# Nanobody mutations at a strand and helix site on a Listeria DUF5085 protein

The target, a DUF5085 domain-containing protein from Listeria, poses a mixed chemical problem. A strand offers backbone hydrogen bonds, while the helical surface beside it sets hydrophobic side chains among acidic ones. A binder has to cover the nonpolar groups without leaving the polar ones short of partners.

Target sequence: MIVENRELTLNNVIGKNYIVEPKDLFLFLEAFRDDLKQVGLTIIGRVVVAIESPLNAESYSIEILAEIDKSTIDKVEGAKFQSYYSVKNLIHTRASGDLEKNLPAAFDEIIEYMEVNRRNICTPVFNVLNSIENMPYVEVYVGLDPYDK

Starting nanobody sequence: EVQLVESGGGVVQPGGSLRLSCAASGFTFEKSYFYWYRQAAGIERELIASIATNGYTSYVDSVKGRFTISRDNSENTMYLQMNSLRAEDTGLYYCAALVIEPGSGGVYRARLYWGQGTLVTVSS

This is the structural model for those sequences.
């Protein structure tokens, strides 16, 4: 289930930072897509929820990253644009089916992996949103510190 | 303090109509997204209608053509017009608001707030 030595690379990404409760996350993502349309931007690629707070927190500090249809943009309040975004040396797992149940289970799997291997998170926890045949799934990536304690 | 107060629920015969209202206070109404959810007994709360800041609406298939969500930014009130009601529409109806507030350092807080719910019973 956990796979090591993975990379996440995004192109033409707009990012915005939020504080959100975990239970509200998926509804909020629909509002986020609509917000981008209102400023003339269309998501054409991946949407990534980067959790920057502990996975067991009552509120998540997040950055939402979306690959958009433009390679340059005018300034958008509260947002930053990056033509290139890359993170290496990630572990990876996947949540599918009932995401309300299975995404927290994937986070628990990562926490257990950290405890067994005595490693700590050193990146955000990246949640890459996907679907196959209208079946949602999430690819979860995170960087852990090197083995040294 | 964010407040959402539903009204307009009641008992109605199949084929009848009701109009629900959601009065909002404590946040910037025109910059918020609004939703109606319903919860039938023994079932999880389900999203049935949404309305964006620009007035764009979305509905689940089971209510399309029968229900209309609307907003009045001058009155800080959201509405759900329910026509051609069916027994399966019976349930507790909640309004909800996704409130996005700017914070320091370019960070926004996005939080979904809920009303207390108003009961709709469709019974012959």

All structures and binding effects here are computed rather than measured, and may be mistaken. Numbering is sequential along each chain and follows no antibody scheme. Each variant is compared with the parent sequence, meaning the best design so far.

## 1. Y35W + L98F + R111Q

Y35W + L98F + R111Q is predicted to be deleterious. In the parent sequence, binder Y35 in CDR1 rests against target L27 and binder L98 in CDR3 against target F28, while binder R111, also in CDR3, only grazes target E21 and D24. The variant cannot be placed reliably. Larger rings may crowd the hydrophobic patch, but no single mutation can be blamed.

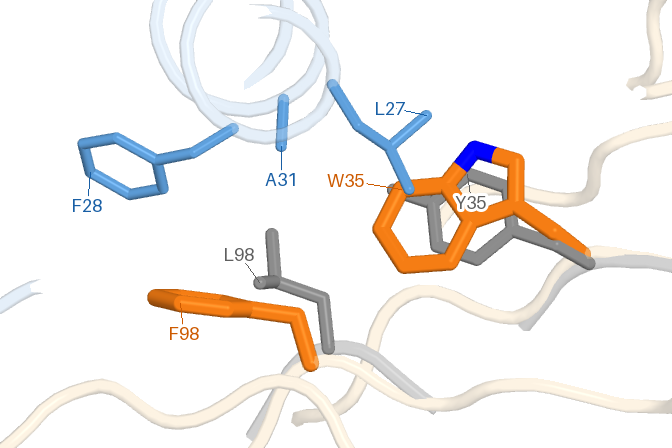
L98F and Y35W, overlaid on the parent pose near target L27, F28 and A31, with old side chains in gray, new ones in orange and target residues in blue. The close-ups each come from a single predicted structure, whose polar contacts are dashed; a bond that most other predictions lack is treated as absent in the text.

## 2. Y35Q + A52K + V107Q

With Y35Q + A52K + V107Q, the nanobody is probably a poorer predicted binder. Binder V107 in CDR3 normally lies along target N17, Y18 and I19, and binder A52 in CDR2 sits at the edge of target D34. No dependable pose emerges. The polar glutamines may be poor replacements against the target's strand and L27, and the lysine's effect is unresolved.

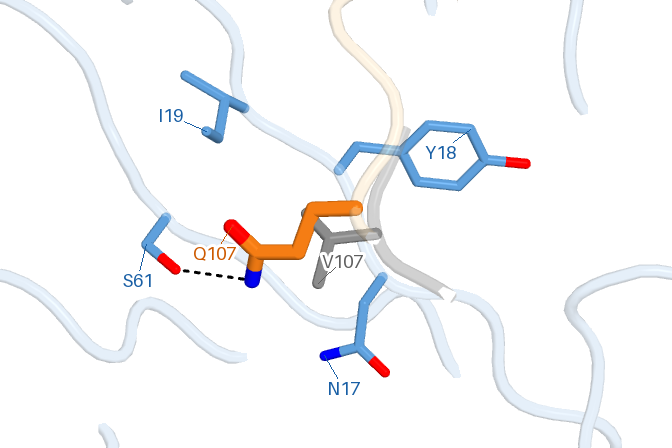
V107Q with target N17, Y18, I19 and S61.

## 3. Y35L

Y35L alone comes out behind in the prediction. The binder gives up the ring that meets target L27, and its placement becomes uncertain. Leucine is also hydrophobic, so the tyrosine's shape or reach seems to matter.

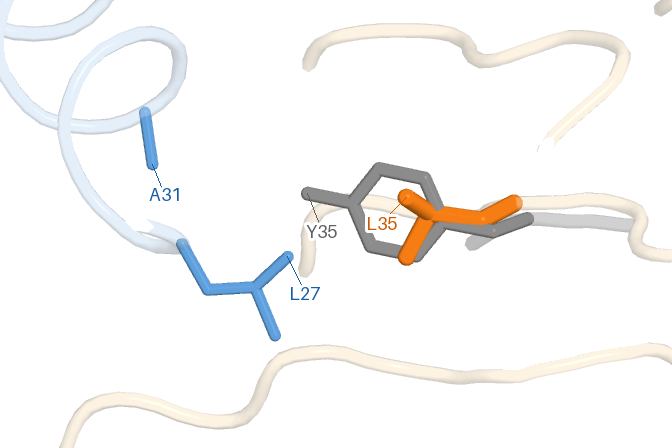
Y35L beside target L27 and A31.

## 4. Y108L

Y108L gives a poorer predicted binder. Binder Y108 in CDR3 pairs its backbone with those of target N17 and I19, and also lies against target Y18 and G78. Leucine could in principle keep the backbone bonds, yet the variant has no trustworthy pose, which suggests that the side chain helps seat this segment.

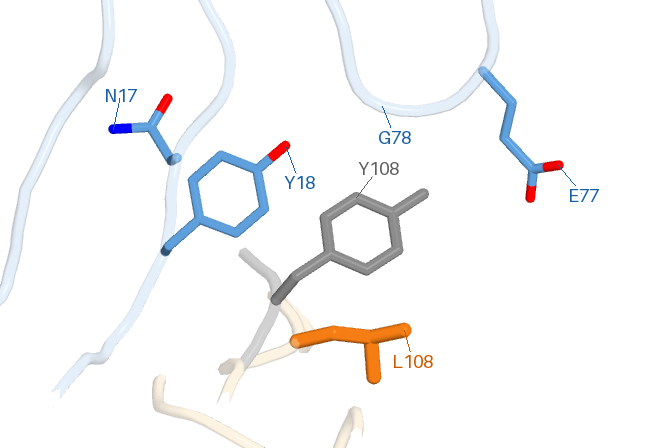
Y108L overlaid on the parent pose, with target N17, Y18, E77 and G78.

## 5. Y33R + Y35W

The CDR1 pair Y33R + Y35W is predicted to be deleterious. Binder Y33 covers target A31 and D34 and hydrogen bonds to target D35. Arginine might seem suited to these acids, but the complex is too uncertain to show any salt bridge. The loss could stem from either mutation, since tryptophan also adds bulk beside target L27.

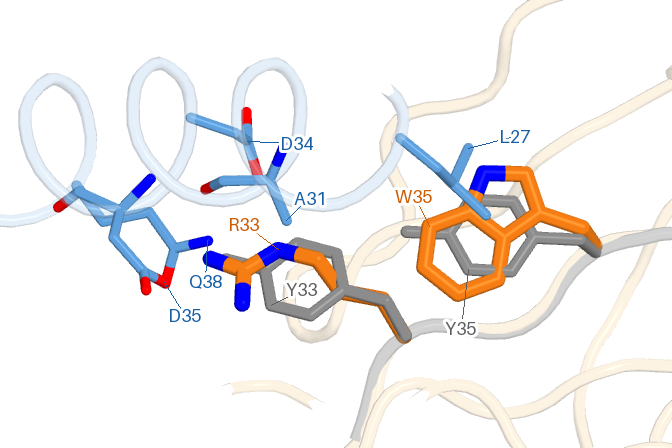
Y33R and Y35W overlaid on the parent pose, with target L27, A31, D34, D35 and Q38.

## 6. L98R + L112H

The prediction puts L98R + L112H behind the parent sequence. Binder L98 meets target F28, while binder L112 in CDR3 leans on target D24 and L27 and bonds to that aspartate through its backbone. The new contacts cannot be established, but charged or polar groups are plausibly costly over this nonpolar patch.

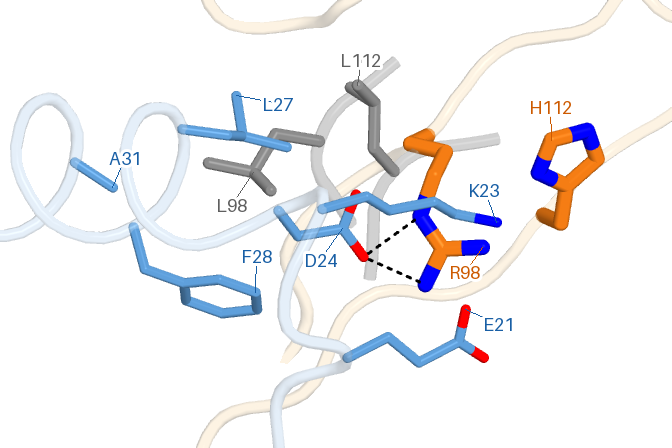
L98R and L112H with target E21, K23, D24, L27, F28 and A31.

## 7. A52L + N54S + R111K

A52L + N54S + R111K is predicted to be strongly beneficial and becomes the parent sequence. Binder A52 and N54 in CDR2 only skim the helix. Now binder L52 lies against target E30 and D34, while binder S54 hydrogen bonds to that aspartate through both backbone and side chain and touches target Q38. Binder T53 also gains a bond to target D34, and binder A110 a contact with target V20.

Binder K111 remains as peripheral as the arginine was. A closer CDR2 fit is therefore the likely explanation, although the mutations are not tested separately.

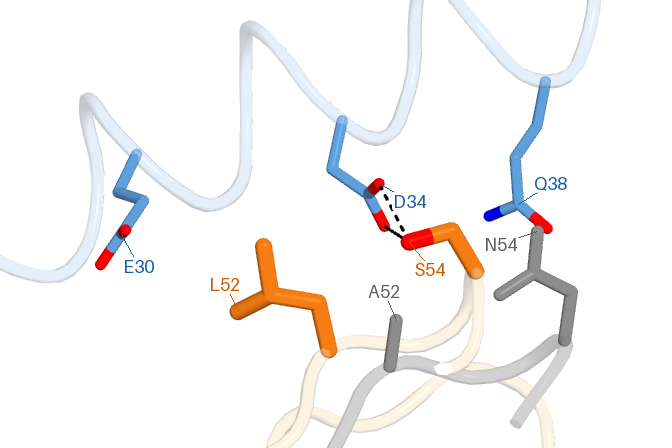
N54S and A52L with target E30, D34 and Q38.

## 8. T53A

T53A comes out ahead in the prediction and is carried forward. Binder T53 in CDR2 hydrogen bonds to target D34 and Q38, whereas alanine hardly reaches either. Meanwhile, binder Y33 gains a hydrogen bond to target D34. The smaller residue may let that aspartate find a better arrangement of partners. Polar groups must shed water to pair up, so an interfacial hydrogen bond is not always a net gain.

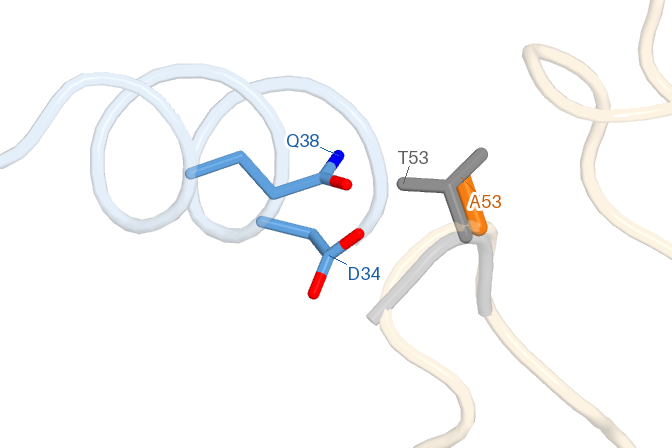
T53A beside target D34 and Q38.

## 9. Y108T

Y108T makes a far poorer predicted binder. In the current parent sequence, the tyrosine spans target K16, Y18 and G78. Threonine keeps only Y18 of these, and retains the backbone bond to target I19 but loses the one to N17. Binder I100 and V107 also lose contact with target Y18 and N17, respectively, so a short side chain here appears to loosen the surrounding loop.

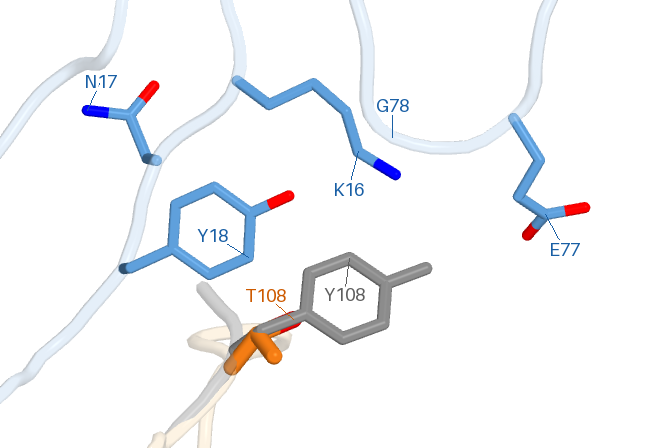
Y108T with target K16, N17, Y18, E77 and G78.

## 10. G103L + Y108F

G103L + Y108F is predicted to be beneficial, and both mutations join the parent sequence. Binder F108 preserves the tyrosine's contacts and backbone pairing and adds target E77, so the hydroxyl looks dispensable. Binder L103 in CDR3 brushes target I19, where glycine has no steady contact, and binder I100 loses touch with target Y18. The gain could reflect a better seated ring, a less flexible loop, or both.

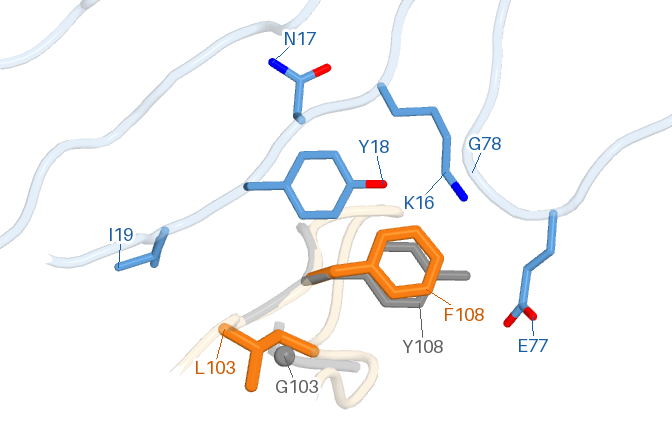
Y108F and G103L with target K16, N17, Y18, I19, E77 and G78.

## 11. A53T

The reversion A53T falls behind in the prediction. Threonine again hydrogen bonds to target D34 and Q38, and binder Y33 loses its bond to that aspartate. This mirrors variant 8 and supports the inference that the two binder residues compete for target D34.

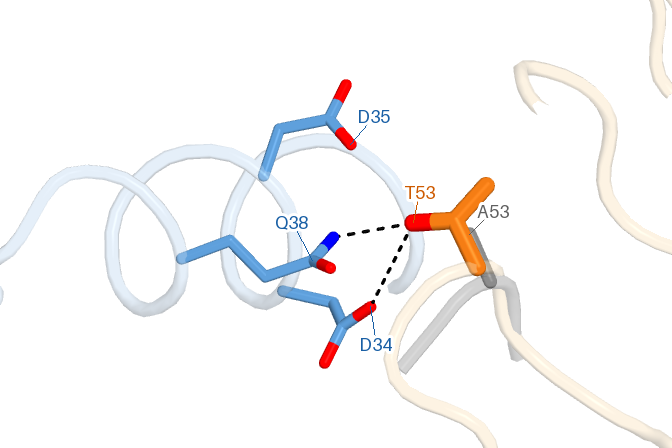
A53T with target D34, D35 and Q38.

## 12. L103I + F108V

L103I + F108V is predicted to be strongly deleterious. Binder I103 grazes target I19 much as leucine does. Binder V108 keeps the backbone pairing and the contact with target Y18, but no longer reaches target K16, E77 or G78. Losing the ring is the likelier cause, in line with Y108T.

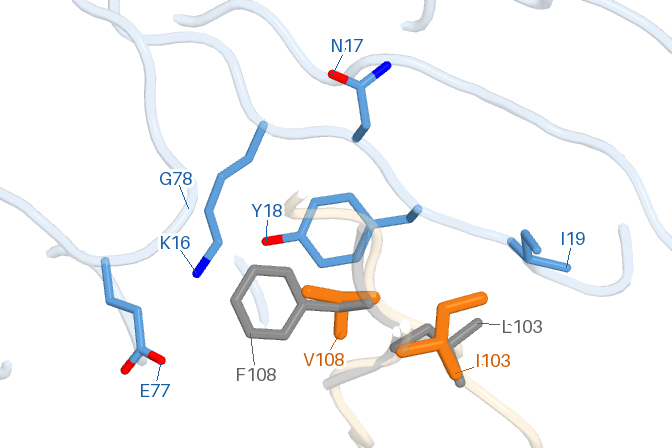
F108V and L103I with target K16, N17, Y18, I19, E77 and G78.

## 13. L112Y

L112Y comes out far behind in the prediction. The tyrosine still touches target D24 and L27 and bonds to the backbone of the latter, but the binder's own backbone bond to target D24 disappears. Binder Y35 also loses target L27, and binder F108 loses target E77. The larger side chain may displace its neighbours at a cost that the new bond cannot repay.

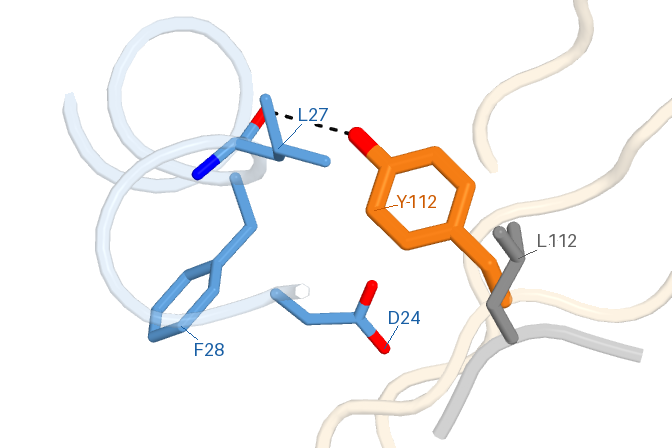
L112Y with target D24, L27 and F28.

## 14. Y33W + A110L

Y33W + A110L yields a much poorer predicted binder. In the parent sequence, binder Y33 bonds to target A31 and D34, while binder A110 in CDR3 pairs with the backbone of target I19 and nestles against target V20 and F28.

The variant adopts a different pose, with binder W33 at target F26, L29, E30 and I132, and binder L110 at target L25, F26, N127 and L129. One or both larger side chains probably fail to fit the original site.

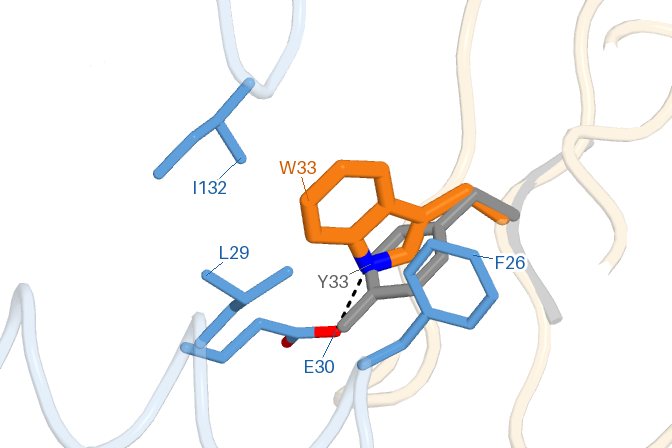
Y33W with target F26, L29, E30 and I132, with the parent binder overlaid on the variant's pose.

## 15. S54N + L103V + F108R

S54N + L103V + F108R is predicted to be about neutral, and the parent sequence is kept. Binder R108 retains the backbone pairing and the contacts with target K16 and Y18, and trades target E77 and G78 for V39 and a salt bridge to D35. Binder N54 touches target D34 without serine's hydrogen bonds, and binder V103 has no steady contact.

Elsewhere, binder K31 and Y33 gain bonds to target Q38. Binder Y33 loses its bond to target A31, and binder L52 and L98 part from target D34 and F28, respectively. These gains and losses may roughly cancel.

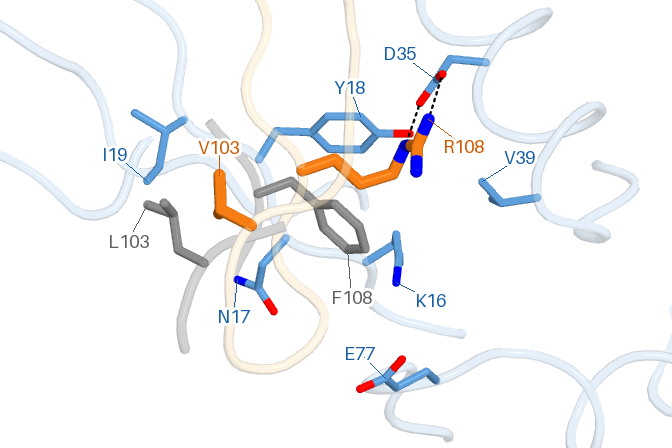
F108R and L103V with target K16, N17, Y18, I19, D35, V39 and E77.

## What the target wants from a binder

The best design is variant 10, a far better predicted binder than the starting nanobody, with a confidently modelled interface. It carries A52L + T53A + N54S + G103L + Y108F + R111K.

Final sequence: EVQLVESGGGVVQPGGSLRLSCAASGFTFEKSYFYWYRQAAGIERELIASILASGYTSYVDSVKGRFTISRDNSENTMYLQMNSLRAEDTGLYYCAALVIEPLSGGVFRAKLYWGQGTLVTVSS

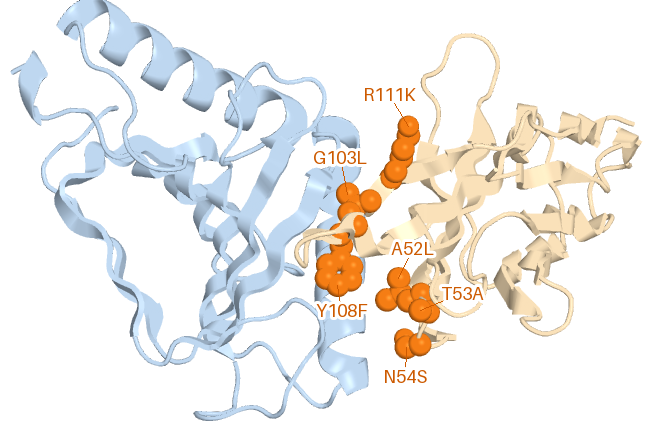
The whole final complex, with the target in pale blue, the binder in pale orange and side chains that differ from the start as orange spheres.

The predictions favor a CDR3 that pairs its backbone with target N17 and I19 through binder positions 108 and 110. Position 108 does best with a side chain broad or long enough to extend beyond target Y18. Phenylalanine and tyrosine serve, and arginine is tolerated in one combination, but variants with leucine, threonine or valine all fall behind.

Over target L27 and F28, the favored binder keeps Y35, the aliphatic L98, I100 and L112, and a small A110. Around target D34, it combines its own Y33 with a hydrophobic L52, a small A53 and a hydrogen-bonding S54.

The predictions argue against threonine at binder position 53, leucine at 35 and tyrosine at 112. Less directly, since the mutations come in groups, they also discourage extra bulk at 33, 35, 98 and 110, and charged or polar replacements over the hydrophobic patch.